The target was a winged helix-turn-helix domain-containing protein from Prevotellaceae.

Target sequence: MTLEEKAGTLAGKVWEFLNAAGAANEKEIMKGIKVRRSTEFYLAIGWLLREGKLNIAGKDDNLTFSLK

Starting antibody Fv, numbered sequentially along each chain: VH: EVQLVQSGAEVKKPGASVKVSCKASGYDFTKYFMHWVRQAPGQGLEWIGGILASFDLKIYRRKFQGRVTMTADTSTSTVYMELSSLRSEDTAVYYCARQLKSYFDYWGQGTLVTVSS VL: DVQVTQSPSSLSASVGDRVTITCRSSQSLDDEILNAYFSWYLHKPGKAPQLLIYEVSKRASGVPDRFSGSGSGTDFTLTISSLQPEDFATYYCMQFNFGPTTFGQGTKVEIK

Here is the predicted structure of the unmutated complex.
Amino acid sequence: MTLEEKAGTLAGKVWEFLNAAGAANEKEIMKGIKVRRSTEFYLAIGWLLREGKLNIAGKDDNLTFSLK
Amino acid sequence: EVQLVQSGAEVKKPGASVKVSCKASGYDFTKYFMHWVRQAPGQGLEWIGGILASFDLKIYRRKFQGRVTMTADTSTSTVYMELSSLRSEDTAVYYCARQLKSYFDYWGQGTLVTVSS
Amino acid sequence: DVQVTQSPSSLSASVGDRVTITCRSSQSLDDEILNAYFSWYLHKPGKAPQLLIYEVSKRASGVPDRFSGSGSGTDFTLTISSLQPEDFATYYCMQFNFGPTTFGQGTKVEIK
């Protein structure tokens, strides 16, 4: 699995989680999609941001994510 | 029409446990985060935690970690919140609430839990 | 945790009055990039709380246009332009930007 394939797969999982949960923070999303590393989570976030699919709220390292 | 209907009032002694139910109708409750919020007499609203059944995800506020358990029964469309080792300060009205985006769009009617010796 | 301070704690008003309730968060909720996830609820004893305003200023479905929300940063306001008999209730604000979600302590609006 290439890094790009991993990032896209994780982005899909984050999208599915937010579609169900609504707005959620990093810890909640990572727990829900069973991702242990923040670096992997932020690969998915970067992917979804590039696609224009996220709103972000909060500040610094205390961010809340939702779908547009 | 979305409705959240909660179980009736409870009176408990300190050290006991209480299990409050929230029956959802009018939507697939497993696909939305369900939260529990309480209000003690003369106090504001306090978030306790939430459950997202489709992801088998439970999130508890730190102060309740170890005393609270949230479960869902998909066959009855019901979410439960159990609070153990009850203290007098746990006396409150307990609400379930459905999350949509960044807000709670539907709430249950509340369940009064009274803890008295 | 982000504290939300609501004022006043209570007020007395007459039908037809303009009512203003304010909430202040201990941290700024928005900037030019980040959104404020701020909502207002109405609650009457024995009833389910009711969503009034979400995302600072958007009215929930079925909420009359006499209810309006505004604010940014740390300061947020709910305004009732002309108080009606059914508006005597307790009002709560809530921030969702920072976990855990937190509420103002409530404002009881009573008949004068």

Nothing was measured at the bench: every structure and every outcome came from a computational prediction.

The first variant combined H:L57→M + L:G99→P (H: and L: mark the binder's heavy and light chains, and target residues have no prefix). Predicted affinity fell relative to the starting design, which remained the parent. In that parent, H:L57 in CDR-H2 lay against F17, K31 and G32 on the target's helices, while L:G99 in CDR-L3 only grazed N25 and N62. The variant could not be placed reliably on the target, so there were no new contacts to read and no way to separate the two mutations.

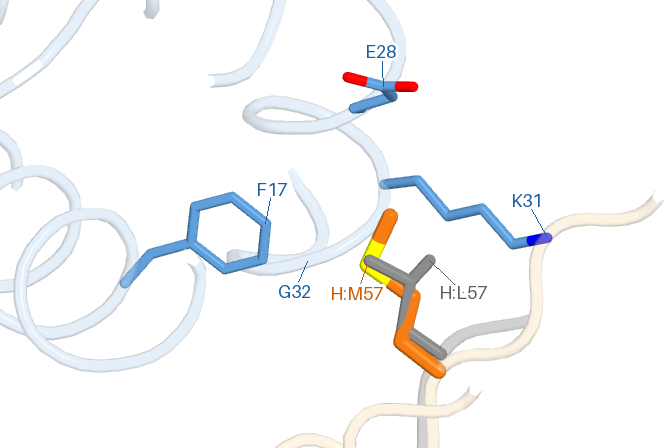
H:L57→M beside F17, E28, K31 and G32, with the old side chain in gray, the new one in orange and target residues in blue. Each close-up shows one of several predicted models, with close polar atoms joined by dashes; only those that persist from model to model count as bonds in the text.

L:F96→Y + L:G99→D came out behind the parent in the prediction. L:F96 had rested on A23, and L:G99 had made only faint contact. The mutations added a hydroxyl to the ring and put a charged side chain where glycine had none. Either might have disturbed CDR-L3, but the modelled complex was too uncertain to show how.

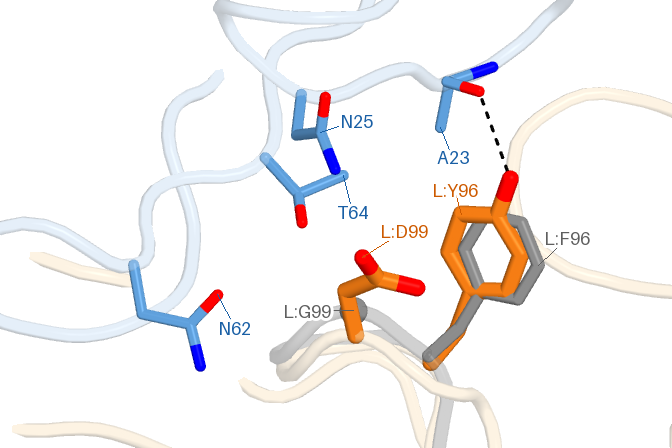
L:F96→Y + L:G99→D, shown with target residues A23, N25, N62 and T64.

With H:L57→W alone, predicted affinity dropped. Leucine had fitted against F17, K31 and G32, whereas the tryptophan variant had no dependable binding geometry. Because this was a single mutation, the loss belonged to this position. A plausible reading was that the indole ring was too bulky for the space beside the helices.

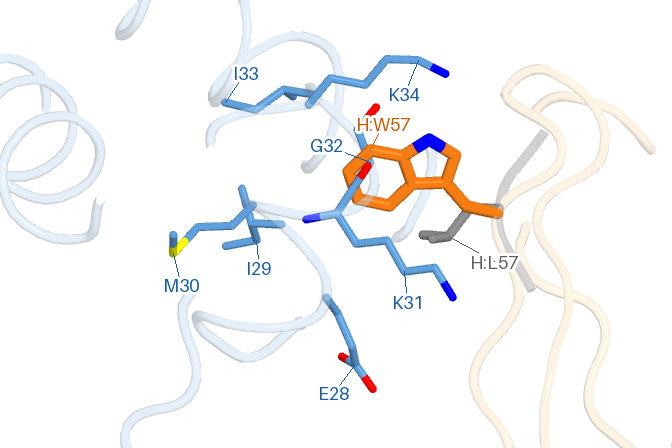
H:L57→W laid onto the parent's pose, next to the target stretch from E28 to K34.

The pair H:F33→I + L:G99→Y lowered predicted affinity. H:F33 in CDR-H1 had covered A21, a small side chain that lets a flat ring approach closely. The variant removed that ring and added a large one at the CDR-L3 glycine. No trustworthy arrangement of the complex emerged, and neither mutation could be blamed alone.

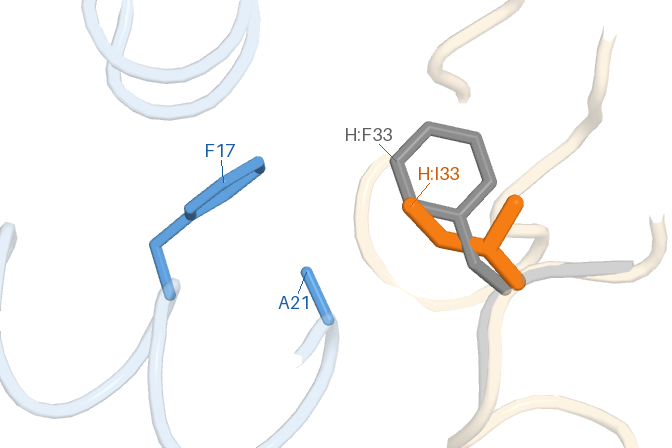
H:F33→I near target residues F17 and A21.

H:K101→Y + L:N97→Q trailed the parent in the prediction. Both original residues had bonded through their main chains, H:K101 in CDR-H3 to the backbone of A23 and L:N97 in CDR-L3 to T64. Such hydrogen bonds can survive a side-chain swap if the loop keeps its shape. The variant's placement was too doubtful to tell whether they had.

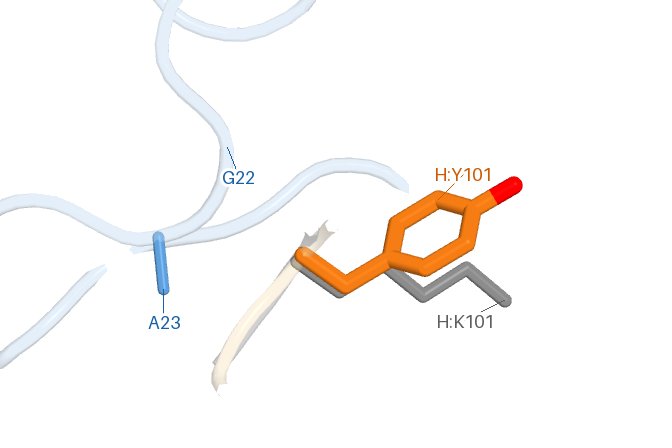
H:K101→Y superimposed on the parent's pose, with target residues G22 and A23.

L:N35→V, in CDR-L1, left predicted affinity about the same, and the parent was kept. Asparagine had formed a backbone-to-backbone hydrogen bond with I56 on a target strand. Valine only brushed I56 and A57, and H:L52 also lost its contact with A20. That strand hydrogen bond therefore seemed to contribute little in this pose.

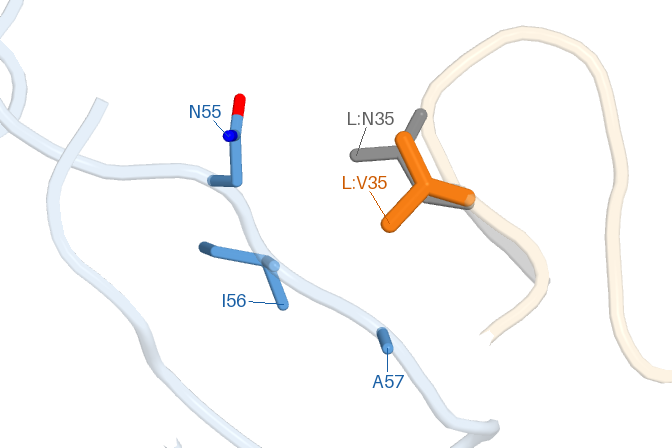
L:N35→V alongside target residues N55, I56 and A57.

For H:K101→F + L:F96→M, predicted affinity fell. Both positions had engaged A23, the first through a backbone hydrogen bond and the second through its ring. Changing two neighbors of the same target loop might have loosened the fit there, although the prediction offered no reliable complex against which to check this.

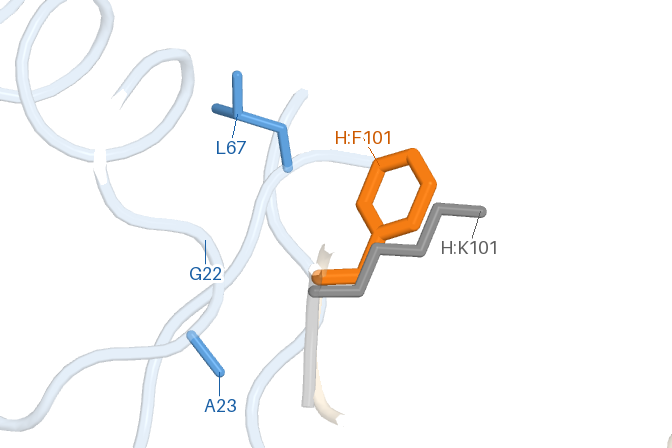
H:K101→F with target residues G22, A23 and L67.

H:S102→Y + L:F98→L came out far ahead in the prediction and became the parent. In CDR-H3, serine had scarcely reached A23, but H:Y102 lay against both G22 and A23. The binder shifted on the target: L:F98 had contacted G58, K59 and N62, whereas L:L98 met A21 and E28. H:F55 gained a backbone hydrogen bond to K34, and L:I33 settled onto N55 and A57. In exchange, H:L52 left A21, H:I59 left E28, and H:Q99 lost its bond to the A23 backbone. A glycine-alanine loop offers an open surface that probably suited the tyrosine ring, but the gain could be credited only to the pair.

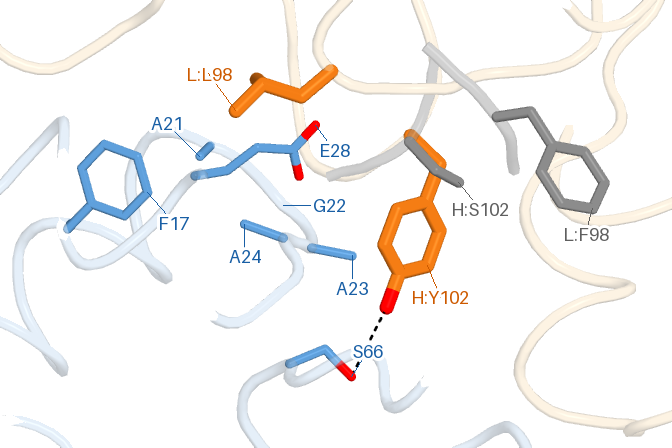
H:S102→Y + L:F98→L, with the earlier binder laid onto the variant's pose, among target residues F17, A21, G22, A23, A24, E28 and S66.

On this parent, L:G99→S sent predicted affinity down sharply. The glycine had been in marginal contact with E28, and with serine the binder found no convincing placement. Glycine can adopt backbone angles that are costly for other residues. The loop may have needed that freedom while the rigid L:P100 came directly after it.

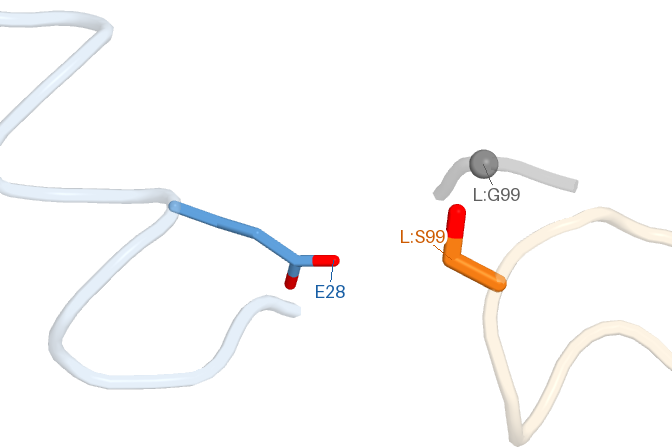
L:G99→S overlaid on the parent's pose near target residue E28.

The neighboring mutation, L:P100→S, raised predicted affinity and was carried forward. Neither proline nor serine touched the target consistently, so the effect appeared indirect. The backbone of L:G99 now formed a hydrogen bond to E28, and L:Y37 gained contact with T64. Removing the proline ring probably let CDR-L3 relax toward the target.

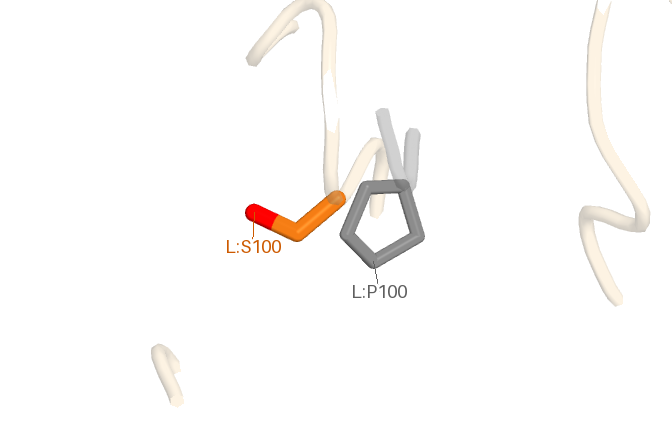
L:P100→S, with no target residue close enough to be drawn.

L:Y37→R finished level with the parent in the prediction and was not kept. The CDR-L1 tyrosine had leaned on A23 and T64, while arginine found no lasting partner. Elsewhere, contacts appeared between H:F33 and A20, L:L34 and T64, and L:L98 and F17. These may have made up for the missing ring.

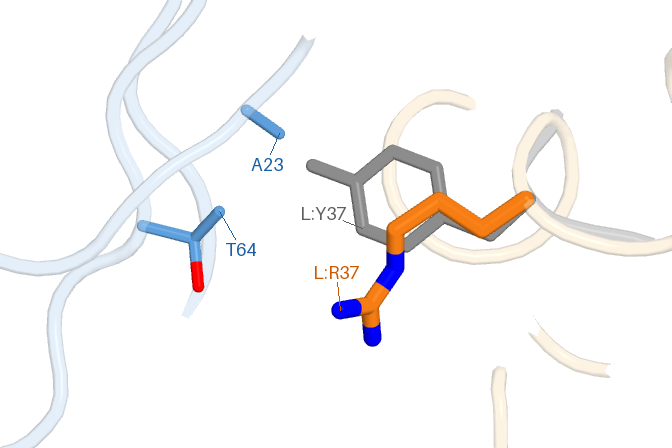
L:Y37→R beside target residues A23 and T64.

Predicted affinity fell with H:Q99→G. The CDR-H3 glutamine had hydrogen-bonded to the backbone of A21, and glycine, having no side chain, made no stable contact. L:L98 also came away from A21, although H:K101 picked up G22. The result suggested that a polar side chain reaching the target's backbone helped hold this part of the interface together.

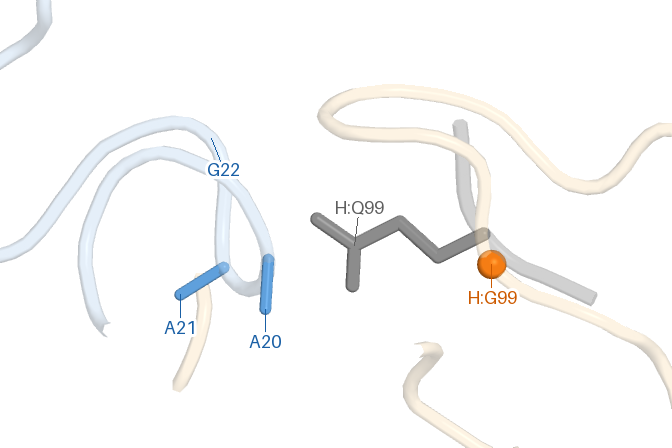
H:Q99→G next to target residues A20, A21 and G22.

L:G99→S was then tried on the parent carrying L:S100. Predicted affinity rose, and the variant became the parent. L:S99 kept the backbone hydrogen bond to E28 and added one from its hydroxyl, a good donor for a carboxylate. The same mutation had been strongly unfavorable beside L:P100. Its value thus depended on its neighbor, probably because the loop without proline could accommodate serine and present it to E28.

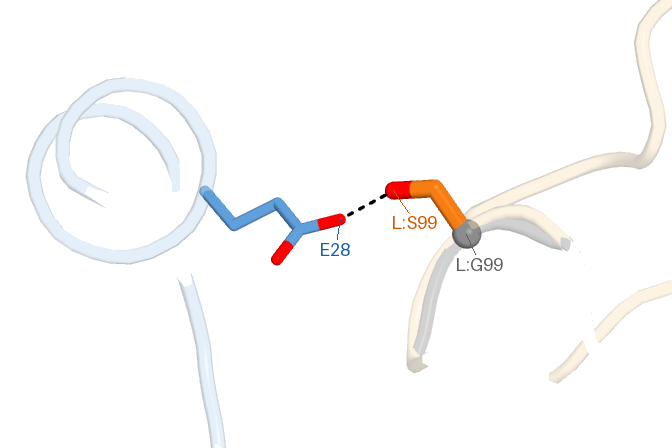
L:G99→S and target residue E28.

H:L57→A + L:F96→Y made no clear difference to predicted affinity, so the parent stood. Alanine kept the contact with G32 but no longer reached F17 or K31. L:Y96 formed a hydrogen bond to the backbone of A21, where phenylalanine had only skimmed A21 and A23. H:F33 gained F17 and A20, H:F55 gained K13, and L:Y37 lost T64. Gains and losses may have cancelled, though each mutation could also have been neutral.

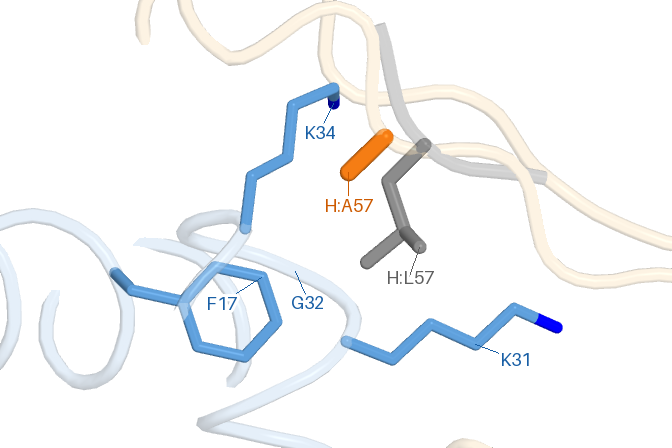
H:L57→A among target residues F17, K31, G32 and K34.

The variant H:K58→A + L:L34→R came out ahead in the prediction, and both mutations were retained. The contacts did not explain why. In CDR-H2, the backbone hydrogen bond from H:K58 to K31 gave way to a glancing contact, and in CDR-L1, arginine rested on A57 as leucine had. Removing a positive charge near K31 might have eased repulsion, but neither mutation was tested alone.

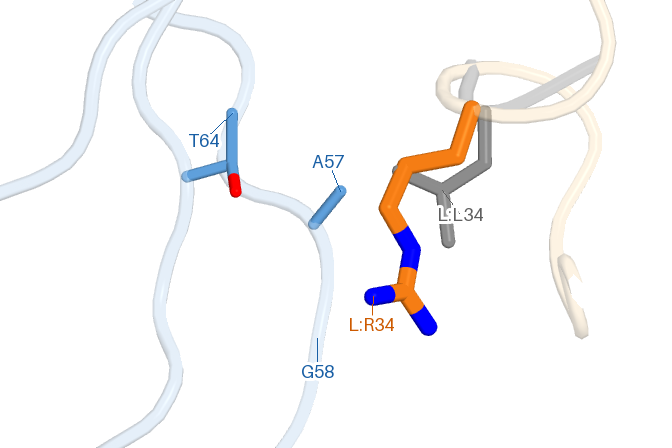
L:L34→R near target residues A57, G58 and T64.

With L:I33→Y + L:L98→N, the design fell behind in the prediction. L:Y33 added I56 to the strand contacts with N55 and A57, and H:F55 reached the target's I33. However, L:L98 had been seated against F17, A21 and E28, and asparagine touched that area only lightly. L:S99 lost its backbone bond to E28, and L:Y37 lost T64. A polar amide on a largely nonpolar patch was a plausible cause, although the tyrosine could not be ruled out.

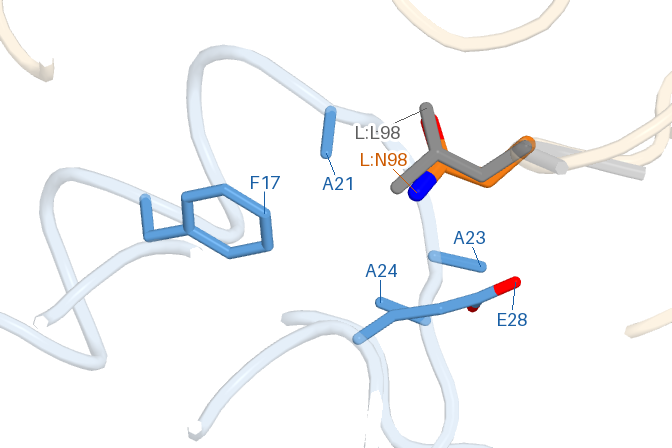
L:L98→N with target residues F17, A21, A23, A24 and E28.

H:Q99→Y produced a large fall in predicted affinity. Locally, the contacts gave little warning: tyrosine still hydrogen-bonded to the A21 backbone and also pressed against that residue. H:K101 gained N19 and G22, and H:F55 gained the target's I33. The losses lay in the light chain, where L:R34 left A57, L:Y37 left T64 and L:L98 left F17. The larger ring may have wedged that side of the binder away from the target.

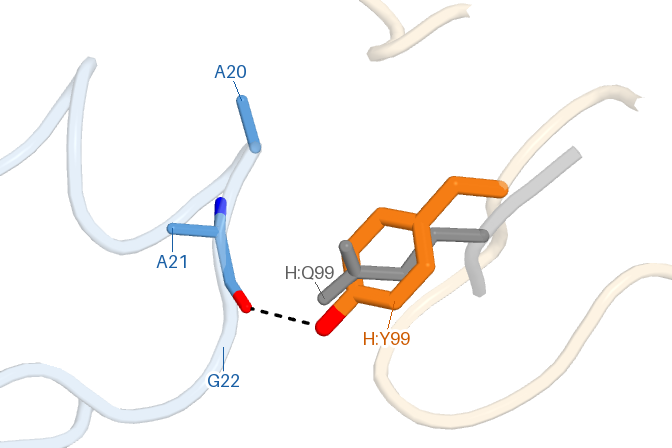
H:Q99→Y beside target residues A20, A21 and G22.

After H:D56→A, predicted affinity was essentially unchanged, and the mutation was not adopted. Aspartate and alanine alike sat at the edge of contact with K34. Despite the opposite charges, the CDR-H2 aspartate apparently gained little from that lysine.

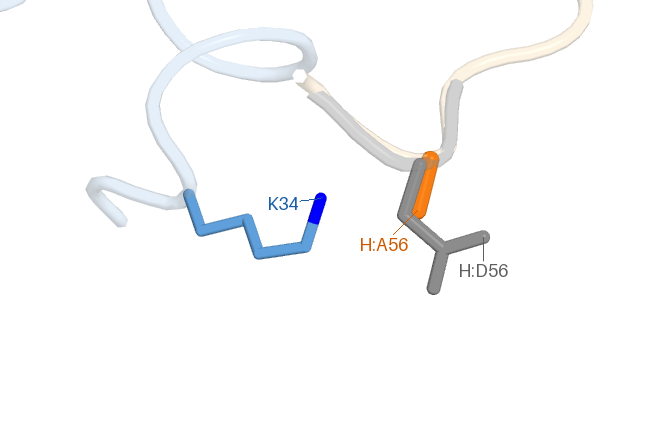
H:D56→A near target residue K34.

The best design overall carried H:K58→A + H:S102→Y + L:L34→R + L:F98→L + L:G99→S + L:P100→S. It came out far ahead of the start in the prediction, with a confidently modelled interface.

Final sequence: VH: EVQLVQSGAEVKKPGASVKVSCKASGYDFTKYFMHWVRQAPGQGLEWIGGILASFDLAIYRRKFQGRVTMTADTSTSTVYMELSSLRSEDTAVYYCARQLKYYFDYWGQGTLVTVSS VL: DVQVTQSPSSLSASVGDRVTITCRSSQSLDDEIRNAYFSWYLHKPGKAPQLLIYEVSKRASGVPDRFSGSGSGTDFTLTISSLQPEDFATYYCMQFNLSSTTFGQGTKVEIK

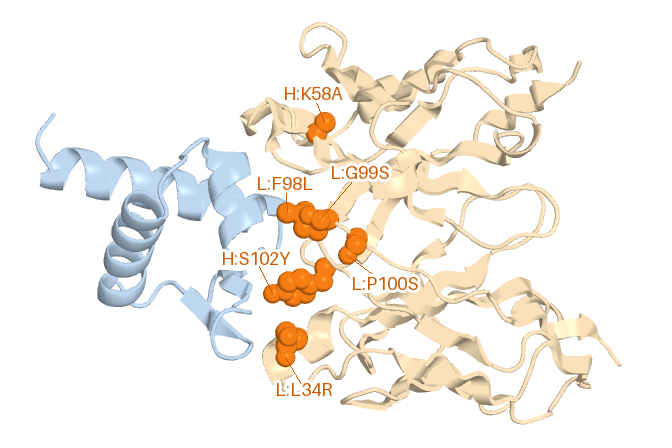
The whole final complex, with the target in pale blue, the binder in pale orange and side chains that differ from the start as orange spheres.

Against this target, the predictions favored nonpolar cover over the helical patch of F17, A20 and A21, supplied by rings at H:F33 and H:F55 and leucines at H:L52, H:L57 and L:L98. The adjoining G22–A23 loop took the aromatic H:Y102, which arrived together with L:L98 in the largest predicted gain. On the strands, L:I33, L:R34 and L:Y37 covered N55, A57 and T64. That side appeared more tolerant, since L:N35→V and L:Y37→R each changed little.

The favored polar residues were glutamine at H:99, bonded to the A21 backbone, and serine at L:99, bonded to E28. The serine helped only once L:P100 had also become serine. Single mutations argued against tryptophan at H:57, glycine or tyrosine at H:99, and serine at L:99 ahead of a proline. Asparagine at L:98 and aromatic residues at H:101 appeared only in unfavorable pairs, so the case against them was weaker. Overall, the predictions preferred side chains sized to keep both chains seated on the target, even over larger ones that added local contact.